# What does this target want from a nanobody?

Target, a DUF3240 domain-containing protein from Colwellia (possibly one domain of it): MPEQVIFTLNVPTELKDDVIDNLITFTSITGFNLKKINGYSKEHSQFDIAEQVAGYRAIYQIEVLIALKEVQHLKASLNPICQPAKLKYWLTPVIESAHF

Starting design, a 120-residue nanobody: QVQLQESGGGLVQAGGSLRLSCAASGSISTFSRVDWDRQAPGKQRELVATISIGGRIKYADSVKGRFTISRDNAKNTVYLQMNSLKPEDTAVYYCNALRIGPGDPRYRYWGQGTQVTVSS

Predicted starting complex, target first:
Amino acid sequence: MPEQVIFTLNVPTELKDDVIDNLITFTSITGFNLKKINGYSKEHSQFDIAEQVAGYRAIYQIEVLIALKEVQHLKASLNPICQPAKLKYWLTPVIESAHF
Amino acid sequence: QVQLQESGGGLVQAGGSLRLSCAASGSISTFSRVDWDRQAPGKQRELVATISIGGRIKYADSVKGRFTISRDNAKNTVYLQMNSLKPEDTAVYYCNALRIGPGDPRYRYWGQGTQVTVSS
Repeated sequence: MPEQVIFTLNVPTELKDDVIDNLITFTSITGFNLKKINGYSKEHSQFDIAEQVAGYRAIYQIEVLIALKEVQHLKASLNPICQPAKLKYWLTPVIESAHF
Repeated sequence: QVQLQESGGGLVQAGGSLRLSCAASGSISTFSRVDWDRQAPGKQRELVATISIGGRIKYADSVKGRFTISRDNAKNTVYLQMNSLKPEDTAVYYCNALRIGPGDPRYRYWGQGTQVTVSS
């Protein structure tokens, strides 16, 4: 079992700021990264016209370096914001994290 | 299918107060955002106030300090408390809500509106 993981969460634009606010107040992390990415989907029925032409939807991806033992606390804090939309997350094991 | 019903509008003298309610016919605990908009005769619809699922609130500059948006999840209702009303606040007030479902589909729901008239 790794001691640390990257918690990665894909977030719709409309929920981004709520998620950021939650992460700023979460005490078991020192920070997080936010990336704007293009989300490609095989099912485009929910896309607006510009998204249908482009073939993707702009979404945000958040990465949090966190101790594995703290992941359930992070998930619980995010649950009110993220669970209604069933936002996708995954964990990536970290071999080593340190400062030079 | 969720439907929104506004209530609480009416005629009020300038300086008075009204409280608008936006009640959902179904569960609203999943709304990502609820907005109050207004439209005066001959003018474009404008955003008045927004409350997000995480509790973020924003107001149009014209109503800051006078209007307060709030949410009661147990009653499936969003409120707009309007104080220090001015004739310029006269409009039809609409609530609308955004729900984001699994896989990122967006569902938007609109109420039919409630009239607010502020006499001088």

Where do they meet? The nanobody's three binding loops (CDR1, CDR2 and CDR3) cover a mixed surface. The target offers acids (Glu14, Asp17, Asp18, Asp21), a basic Arg57, and greasier ground at Pro12, Leu15, Ile81, Pro84 and Ala85. In the starting design, the binder's Arg56 pairs with target Asp21, its Asp104 with target Arg57, and its Arg106 with target Glu14. The binder's Ile100 packs among Pro12, Glu14, Leu15 and Ala85.

How is this known? Every structure and binding effect here is computed; none has been measured. Residues are numbered sequentially along each chain. Each mutant is built on the template, the best design so far, and replaces it only if predicted to bind better.

## 1. p.Gly54Leu and p.Gly101Tyr

When you have a moment, I would like to know how the p.Gly54Leu, p.Gly101Tyr mutant compares with the template in its affinity for the target.

It is predicted to fall far short. In the template, Gly54 (CDR2) hydrogen-bonds to target Asp18 through its backbone, while Gly101 (CDR3) only grazes Ala85. The mutant has no reliable modelled pose, so its contacts cannot say which change hurts. Two bulky side chains replacing two glycines may simply crowd the loops.

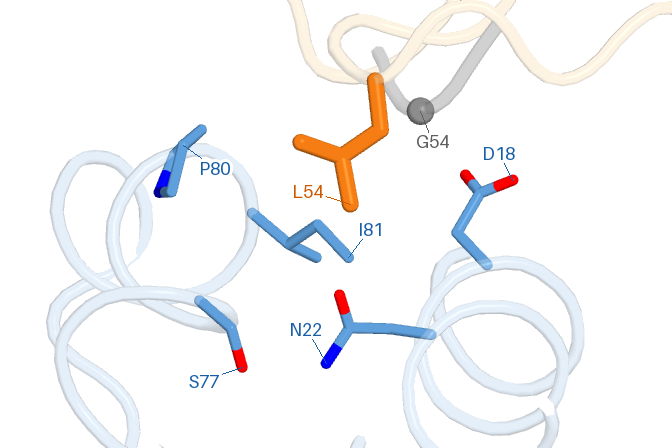
p.Gly54Leu near target Asp18 and Ile81, with the old side chain gray, the new one orange and the target's residues blue. Only one of the repeated predictions is pictured each time, with dashes for its possible hydrogen bonds; the description keeps to bonds found in a majority of the models.

## 2. p.Gly54Thr and p.Arg106Ser

Would the p.Gly54Thr, p.Arg106Ser mutant be a stronger or a weaker candidate for binding the target?

Much weaker, by prediction. Arg106 (CDR3) forms a salt bridge with target Glu14 in the template, despite lying close to the like-charged Arg57. Serine has no charge with which to replace that bridge, a likely part of the loss. Gly54 changes too, and the model cannot place this mutant dependably, so the blame stays shared.

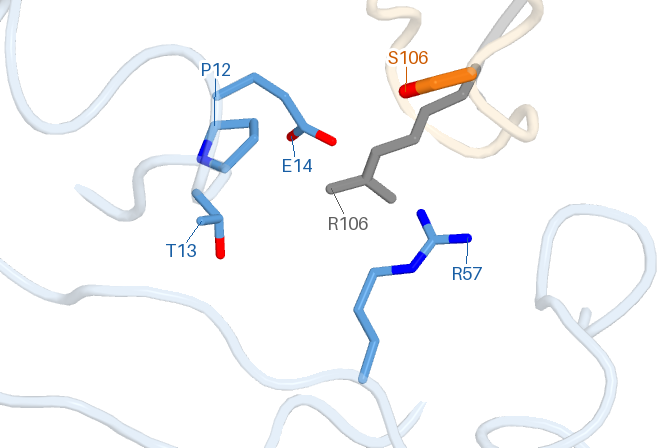
p.Arg106Ser, laid onto the earlier design's pose, near target Glu14 and Arg57.

## 3. p.Ile53Tyr and p.Arg106Asn

Is the p.Ile53Tyr, p.Arg106Asn mutant a poorer binder of the target than the template?

Yes, a far poorer binder is predicted. Ile53 (CDR2) packs on target Ile81, one greasy side chain against another, and Arg106 again supplies the salt bridge to Glu14. Asparagine is neutral, so it cannot keep that bridge. What tyrosine does at 53 is unknown, because no trustworthy pose emerges.

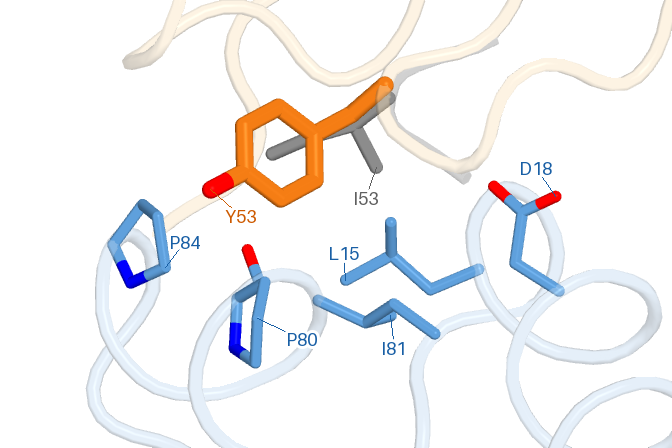
p.Ile53Tyr, laid onto the earlier design's pose, near target Asp18, Ile81 and Pro84.

## 4. p.Arg33Lys and p.Pro105His

When you have a moment, I would like to know how the p.Arg33Lys, p.Pro105His mutant compares with the template in its affinity for the target.

It is predicted to outperform it, and becomes the new template. Residue 33 (CDR1) has no steady target contact before or after. At 105 (CDR3), proline only packs on target Gln46; histidine packs there and adds a hydrogen bond, as a polar side chain can. Arg106 also gains a backbone hydrogen bond to Gln46. The contacts point towards 105, though the changes are not separated.

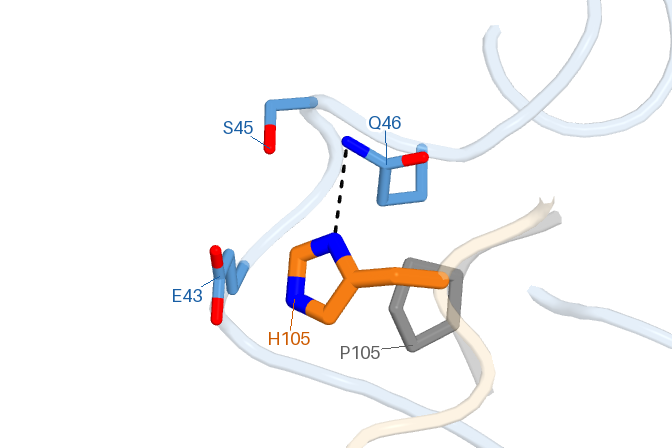
p.Pro105His near target Glu43, Ser45 and Gln46.

## 5. p.Ser32Tyr and p.His105Tyr

Would the p.Ser32Tyr, p.His105Tyr mutant be a stronger or a weaker candidate for binding the target?

Much weaker, the prediction says. Ser32 (CDR1) lightly touches target Leu15 in the template, and His105 holds Gln46 by packing and a hydrogen bond. With two large aromatic rings in their place, the modelled pose is no longer dependable. The contacts therefore leave the cause open.

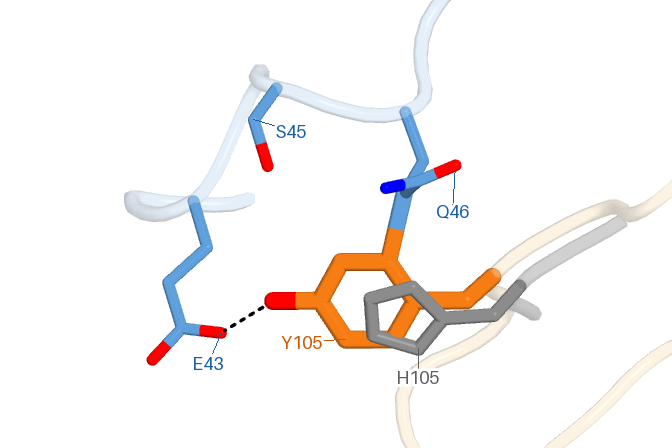
p.His105Tyr near target Glu43, Ser45 and Gln46.

## 6. p.Thr30Ile, p.Ile100Tyr and p.Asp104Ser

Is the p.Thr30Ile, p.Ile100Tyr, p.Asp104Ser mutant a poorer binder of the target than the template?

Yes, a poorer binder by prediction. Ile30 (CDR1) has less contact with target Pro84 than Thr30 had. Tyr100 gains a hydrogen bond to Glu14 but loses its packing on Leu15. Ser104 keeps the backbone hydrogen bond to Arg57 but, being uncharged, not the salt bridge. That last loss is a plausible contributor, though three changes arrive together.

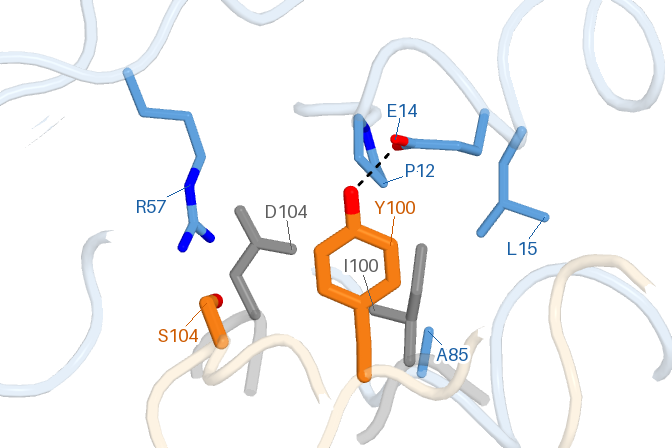
p.Ile100Tyr and p.Asp104Ser near target Pro12, Glu14, Leu15, Arg57 and Ala85.

## 7. p.Ser32Phe and p.Gly103Val

When you have a moment, I would like to know how the p.Ser32Phe, p.Gly103Val mutant compares with the template in its affinity for the target.

It is predicted to fall far short. Both template residues are light touches: Ser32 on target Leu15, Gly103 (CDR3) on Ala85. Both replacements are bulkier, which may be more than these places can hold. The mutant's pose is too uncertain to confirm this or to tell the two apart.

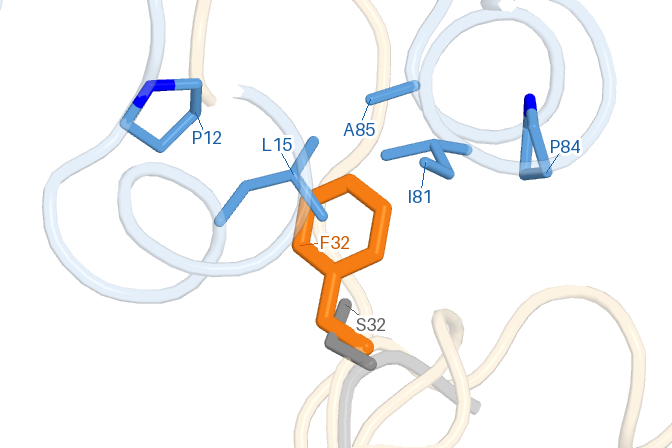
p.Ser32Phe near target Leu15, Ile81, Pro84 and Ala85.

## 8. p.Gly54Ser and p.Ile100Phe

Would the p.Gly54Ser, p.Ile100Phe mutant be a stronger or a weaker candidate for binding the target?

Weaker, it seems from the prediction. Ser54 keeps the backbone hydrogen bond to target Asp18, adds another, and packs on Asp18 and Ile81. Phe100 touches the same four residues as Ile100 did. Yet Asp104 loses its salt bridge with Arg57, which may outweigh the gains. Which change disturbs it is unclear.

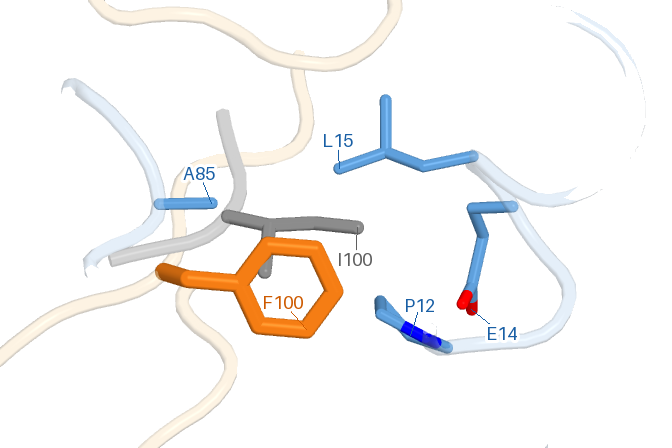
p.Ile100Phe near target Pro12, Glu14, Leu15 and Ala85.

## 9. p.Asp104Trp and p.Arg106Gln

Is the p.Asp104Trp, p.Arg106Gln mutant a poorer binder of the target than the template?

No, about an equivalent binder is predicted, and the template stays. Trp104 gives up the salt bridge with target Arg57 but packs across Asn10, Val11, Pro12, Arg57, Ile59 and Leu87. Gln106 exchanges its salt bridge with Glu14 for a hydrogen bond. The new greasy packing may offset the lost charge pairs.

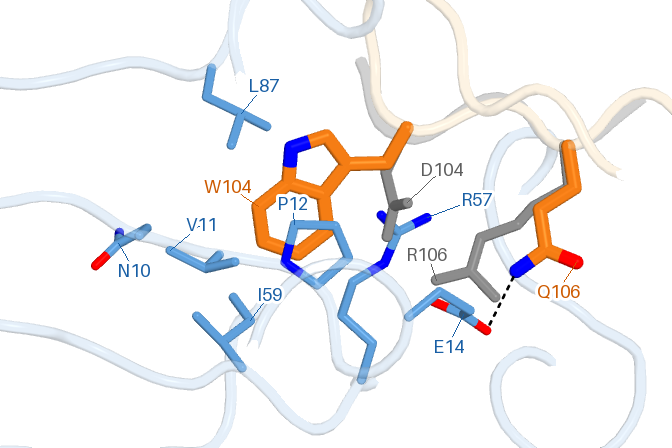
p.Asp104Trp and p.Arg106Gln near target Val11, Glu14, Arg57, Ile59 and Leu87.

## 10. p.Gly54Ser and p.Asp104Phe

When you have a moment, I would like to know how the p.Gly54Ser, p.Asp104Phe mutant compares with the template in its affinity for the target.

It is predicted to outperform it, and becomes the new template. Ser54 again adds a hydrogen bond to target Asp18. Phe104 loses the salt bridge with Arg57 but keeps the backbone hydrogen bond, and packs on Asn10, Val11, Pro12, Arg57, Ile59 and Leu87. A nonpolar ring plausibly suits Val11, Ile59 and Leu87. The two changes share the credit.

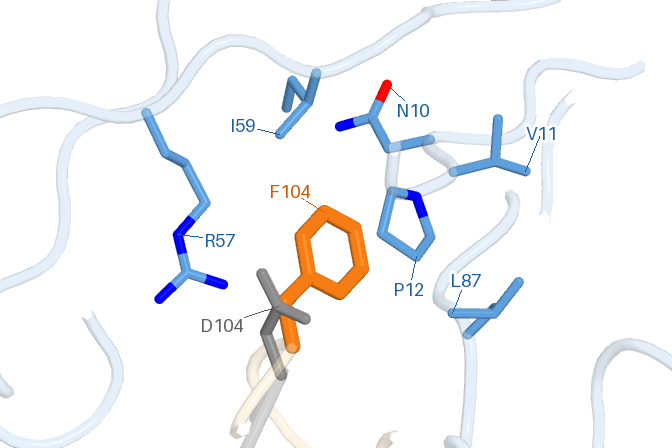
p.Asp104Phe near target Val11, Pro12, Arg57, Ile59 and Leu87.

## 11. p.Ser52His, p.Gly101Glu and p.Arg106Lys

Would the p.Ser52His, p.Gly101Glu, p.Arg106Lys mutant be a stronger or a weaker candidate for binding the target?

Weaker, by prediction. Ser52 (CDR2) hydrogen-bonds to target Asp18; His52 only brushes it. Glu101 adds no firm contact. Arg106 pairs with both Glu14 and Glu51 in this template, whereas Lys106 keeps only Glu14. The thinner contact with the target's acids may explain the drop, but no single change can be blamed.

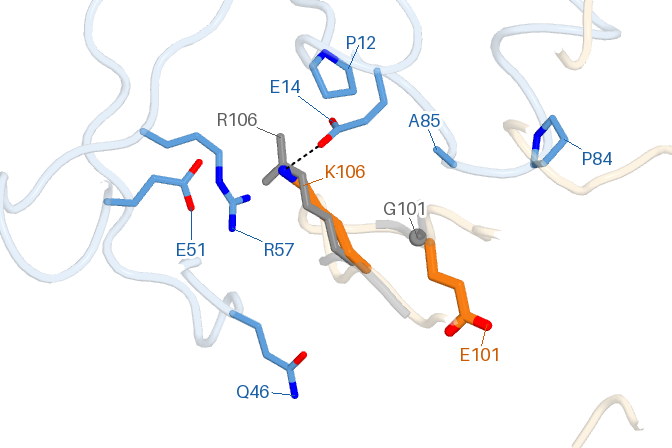
p.Arg106Lys and p.Gly101Glu near target Glu14, Glu51, Arg57 and Ala85.

## 12. p.Thr30Val, p.Ser32Ala and p.His105Lys

Is the p.Thr30Val, p.Ser32Ala, p.His105Lys mutant a poorer binder of the target than the template?

No, a better binder is predicted, and it becomes the new template. Val30 still packs on target Pro84. Ala32 now packs on Leu15, which Ser32 only grazed; a small nonpolar side chain plausibly suits that spot. Lys105, by contrast, barely reaches Gln46. The three changes are not tested apart.

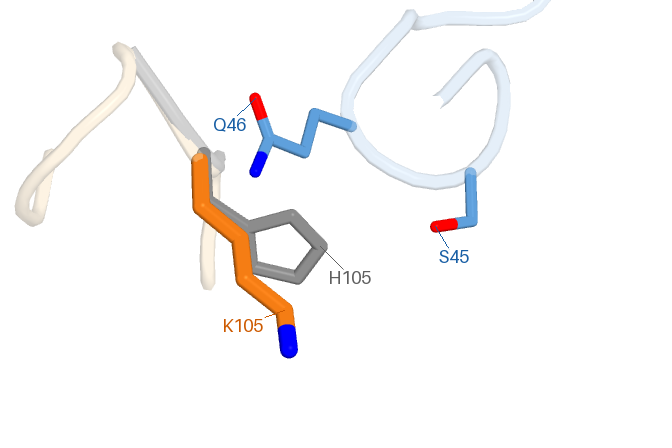
p.His105Lys near target Ser45 and Gln46.

## 13. p.Ser52Asn, p.Lys105Arg and p.Arg106Trp

When you have a moment, I would like to know how the p.Ser52Asn, p.Lys105Arg, p.Arg106Trp mutant compares with the template in its affinity for the target.

It is predicted to fall far short. Arg106 pairs with target Glu14 and Glu51, and uncharged tryptophan cannot do the same, a likely cost. Ser52 supplies a hydrogen bond to Asp18, and Lys105 touches Gln46 lightly. Without a credible pose, the fate of those two contacts is unknown.

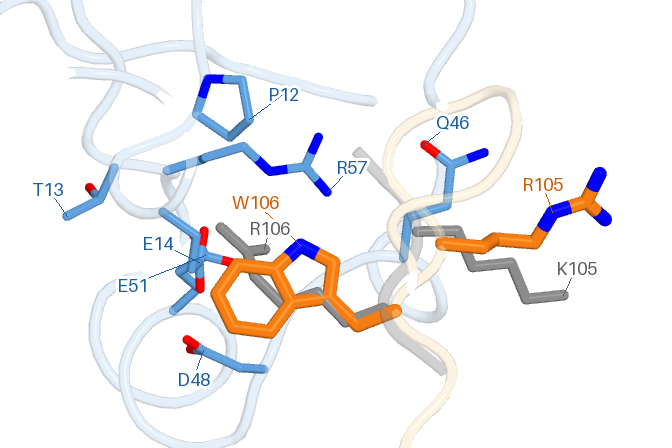
p.Arg106Trp and p.Lys105Arg, laid onto the earlier design's pose, near target Glu14, Gln46, Glu51 and Arg57.

## 14. p.Ala32Lys, p.Ile53Leu and p.Phe104Tyr

Would the p.Ala32Lys, p.Ile53Leu, p.Phe104Tyr mutant be a stronger or a weaker candidate for binding the target?

Much weaker, it seems from the prediction. All three template residues do nonpolar work: Ala32 on target Leu15, Ile53 on Asp18 and Ile81, Phe104 on the patch around Val11 and Ile59. Lysine brings a charge to the first of these, which may be unwelcome. The model settles on no firm pose, so the shares remain unknown.

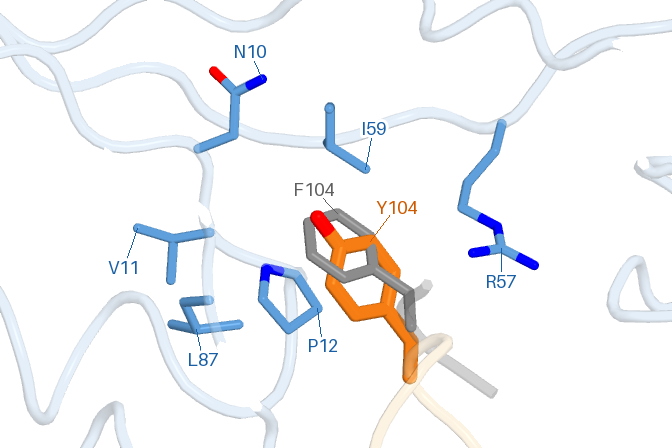
p.Phe104Tyr near target Val11, Pro12, Arg57, Ile59 and Leu87.

## 15. p.Ser54Glu and p.Phe104Tyr

Is the p.Ser54Glu, p.Phe104Tyr mutant a poorer binder of the target than the template?

Yes, a far poorer binder is predicted. Glu54 keeps the backbone hydrogen bond to target Asp18 but loses the second one, and its negative charge probably sits badly beside that acid. Tyr104 still packs on Pro12, Arg57, Ile59 and Leu87, but no longer on Asn10 or Val11. Either change could contribute.

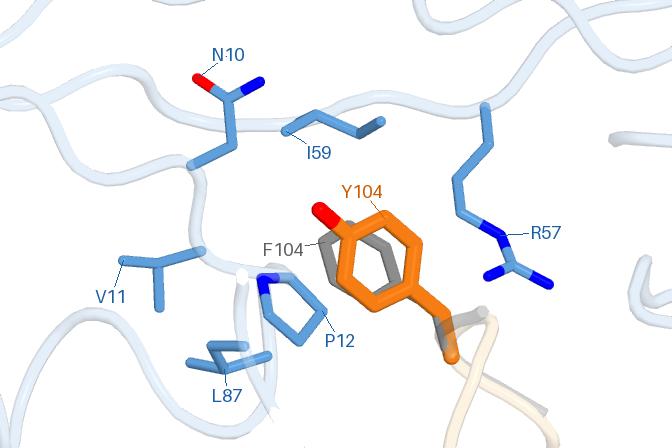
p.Phe104Tyr near target Asn10, Val11, Arg57, Ile59 and Leu87.

## 16. p.Ser52Tyr, p.Arg56Thr and p.Arg106Asp

When you have a moment, I would like to know how the p.Ser52Tyr, p.Arg56Thr, p.Arg106Asp mutant compares with the template in its affinity for the target.

It is predicted to fall far short. Arg56 (CDR2) pairs with target Asp17 and Asp21; Thr56 hardly touches the site. Asp106 replaces a salt bridge to Glu14 with a like charge close by. Tyr52 packs on Asp18 but loses the hydrogen bond. Losing positive charge opposite so many acids is the likeliest reason, though the changes are combined.

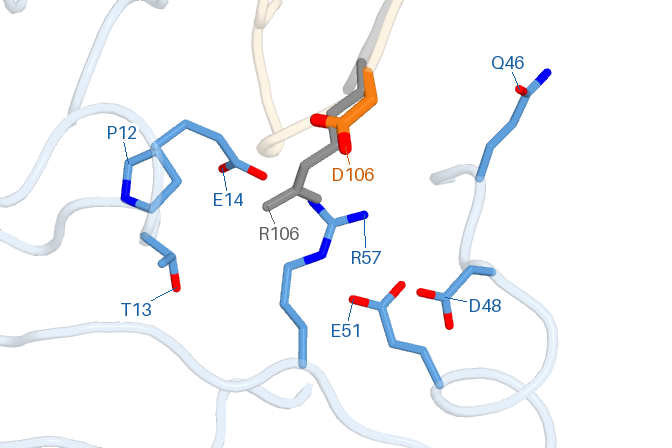
p.Arg106Asp near target Glu14, Asp48, Glu51 and Arg57.

## 17. p.Val30Thr, p.Leu98Phe and p.Pro102Leu

Would the p.Val30Thr, p.Leu98Phe, p.Pro102Leu mutant be a stronger or a weaker candidate for binding the target?

Weaker, the prediction says. Yet all three new side chains keep their old partners: Thr30 packs on target Pro84, Phe98 (CDR3) on Glu14, and Leu102 (CDR3) on Lys86. The one listed loss is elsewhere, where Ala32 no longer packs on Leu15. The contacts do not otherwise explain the result.

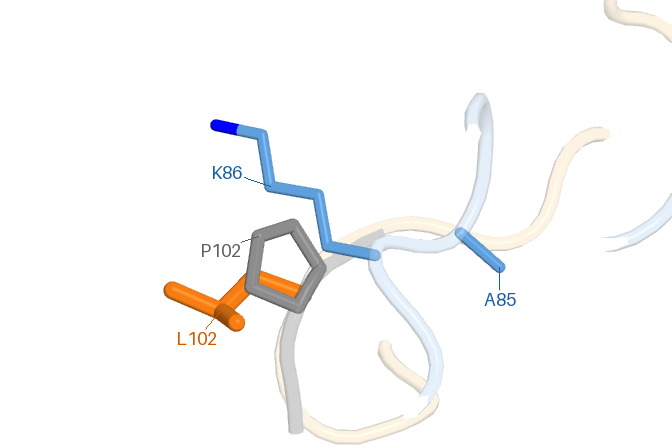
p.Pro102Leu near target Ala85 and Lys86.

## 18. p.Ser52Asn and p.Lys105Pro

Is the p.Ser52Asn, p.Lys105Pro mutant a poorer binder of the target than the template?

Yes, a poorer binder by prediction. Asn52 barely meets target Asp18, losing the hydrogen bond made by Ser52, and Ser54 loses its backbone hydrogen bond to the same acid. Pro105 packs on Gln46 better than Lys105 does, yet the mutant still falls behind. Weaker contact with Asp18 may be the reason.

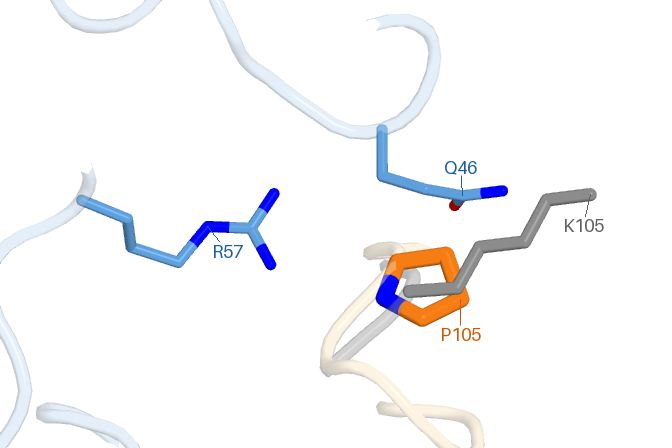
p.Lys105Pro near target Gln46 and Arg57.

## Which design comes out best, and what does the target want?

The best design is the mutant from question 12, predicted to bind far better than the start. It carries p.Thr30Val, p.Ser32Ala, p.Arg33Lys, p.Gly54Ser, p.Asp104Phe and p.Pro105Lys: QVQLQESGGGLVQAGGSLRLSCAASGSISVFAKVDWDRQAPGKQRELVATISISGRIKYADSVKGRFTISRDNAKNTVYLQMNSLKPEDTAVYYCNALRIGPGFKRYRYWGQGTQVTVSS

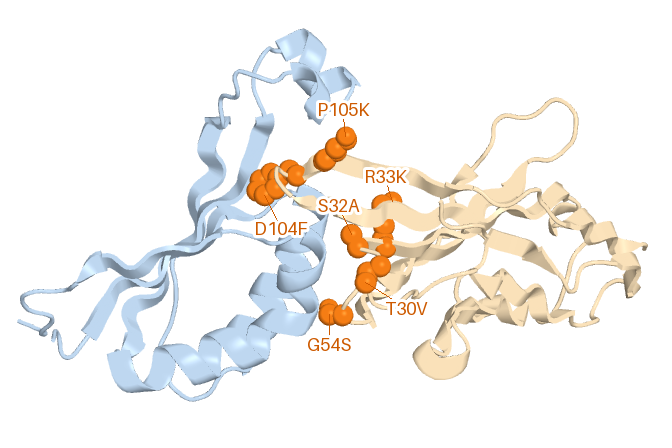
The whole final complex, with the target pale blue, the binder pale orange and the side chains that differ from the start as orange spheres.

What do the predictions favor? Against the target's acids, they favor positive charge: Arg56 facing Asp17 and Asp21, and Arg106 facing Glu14 and Glu51. Replacing Arg106 accompanies a loss every time except with glutamine, which arrives alongside Trp104 and roughly breaks even.

Around Asp18, small polar residues look best. Ser52 is never improved upon, and Ser54 succeeds in one pairing but not in another. Leucine, threonine and glutamate at 54 all appear in much weaker mutants.

At 104, facing Val11, Ile59 and Leu87, phenylalanine is favored. Tryptophan holds level, while tyrosine appears only in much weaker mutants. Ile53 and Ile100 are best left as they are, and at 32 alanine is preferred over tyrosine, phenylalanine or lysine.

Position 105 is harder to read: histidine and lysine appear in improved mutants, tyrosine and arginine in much weaker ones, and contact with Gln46 does not track the outcome. Bulk at Gly101 or Gly103 is best avoided, with the caution that nearly every lesson here comes from changes made together.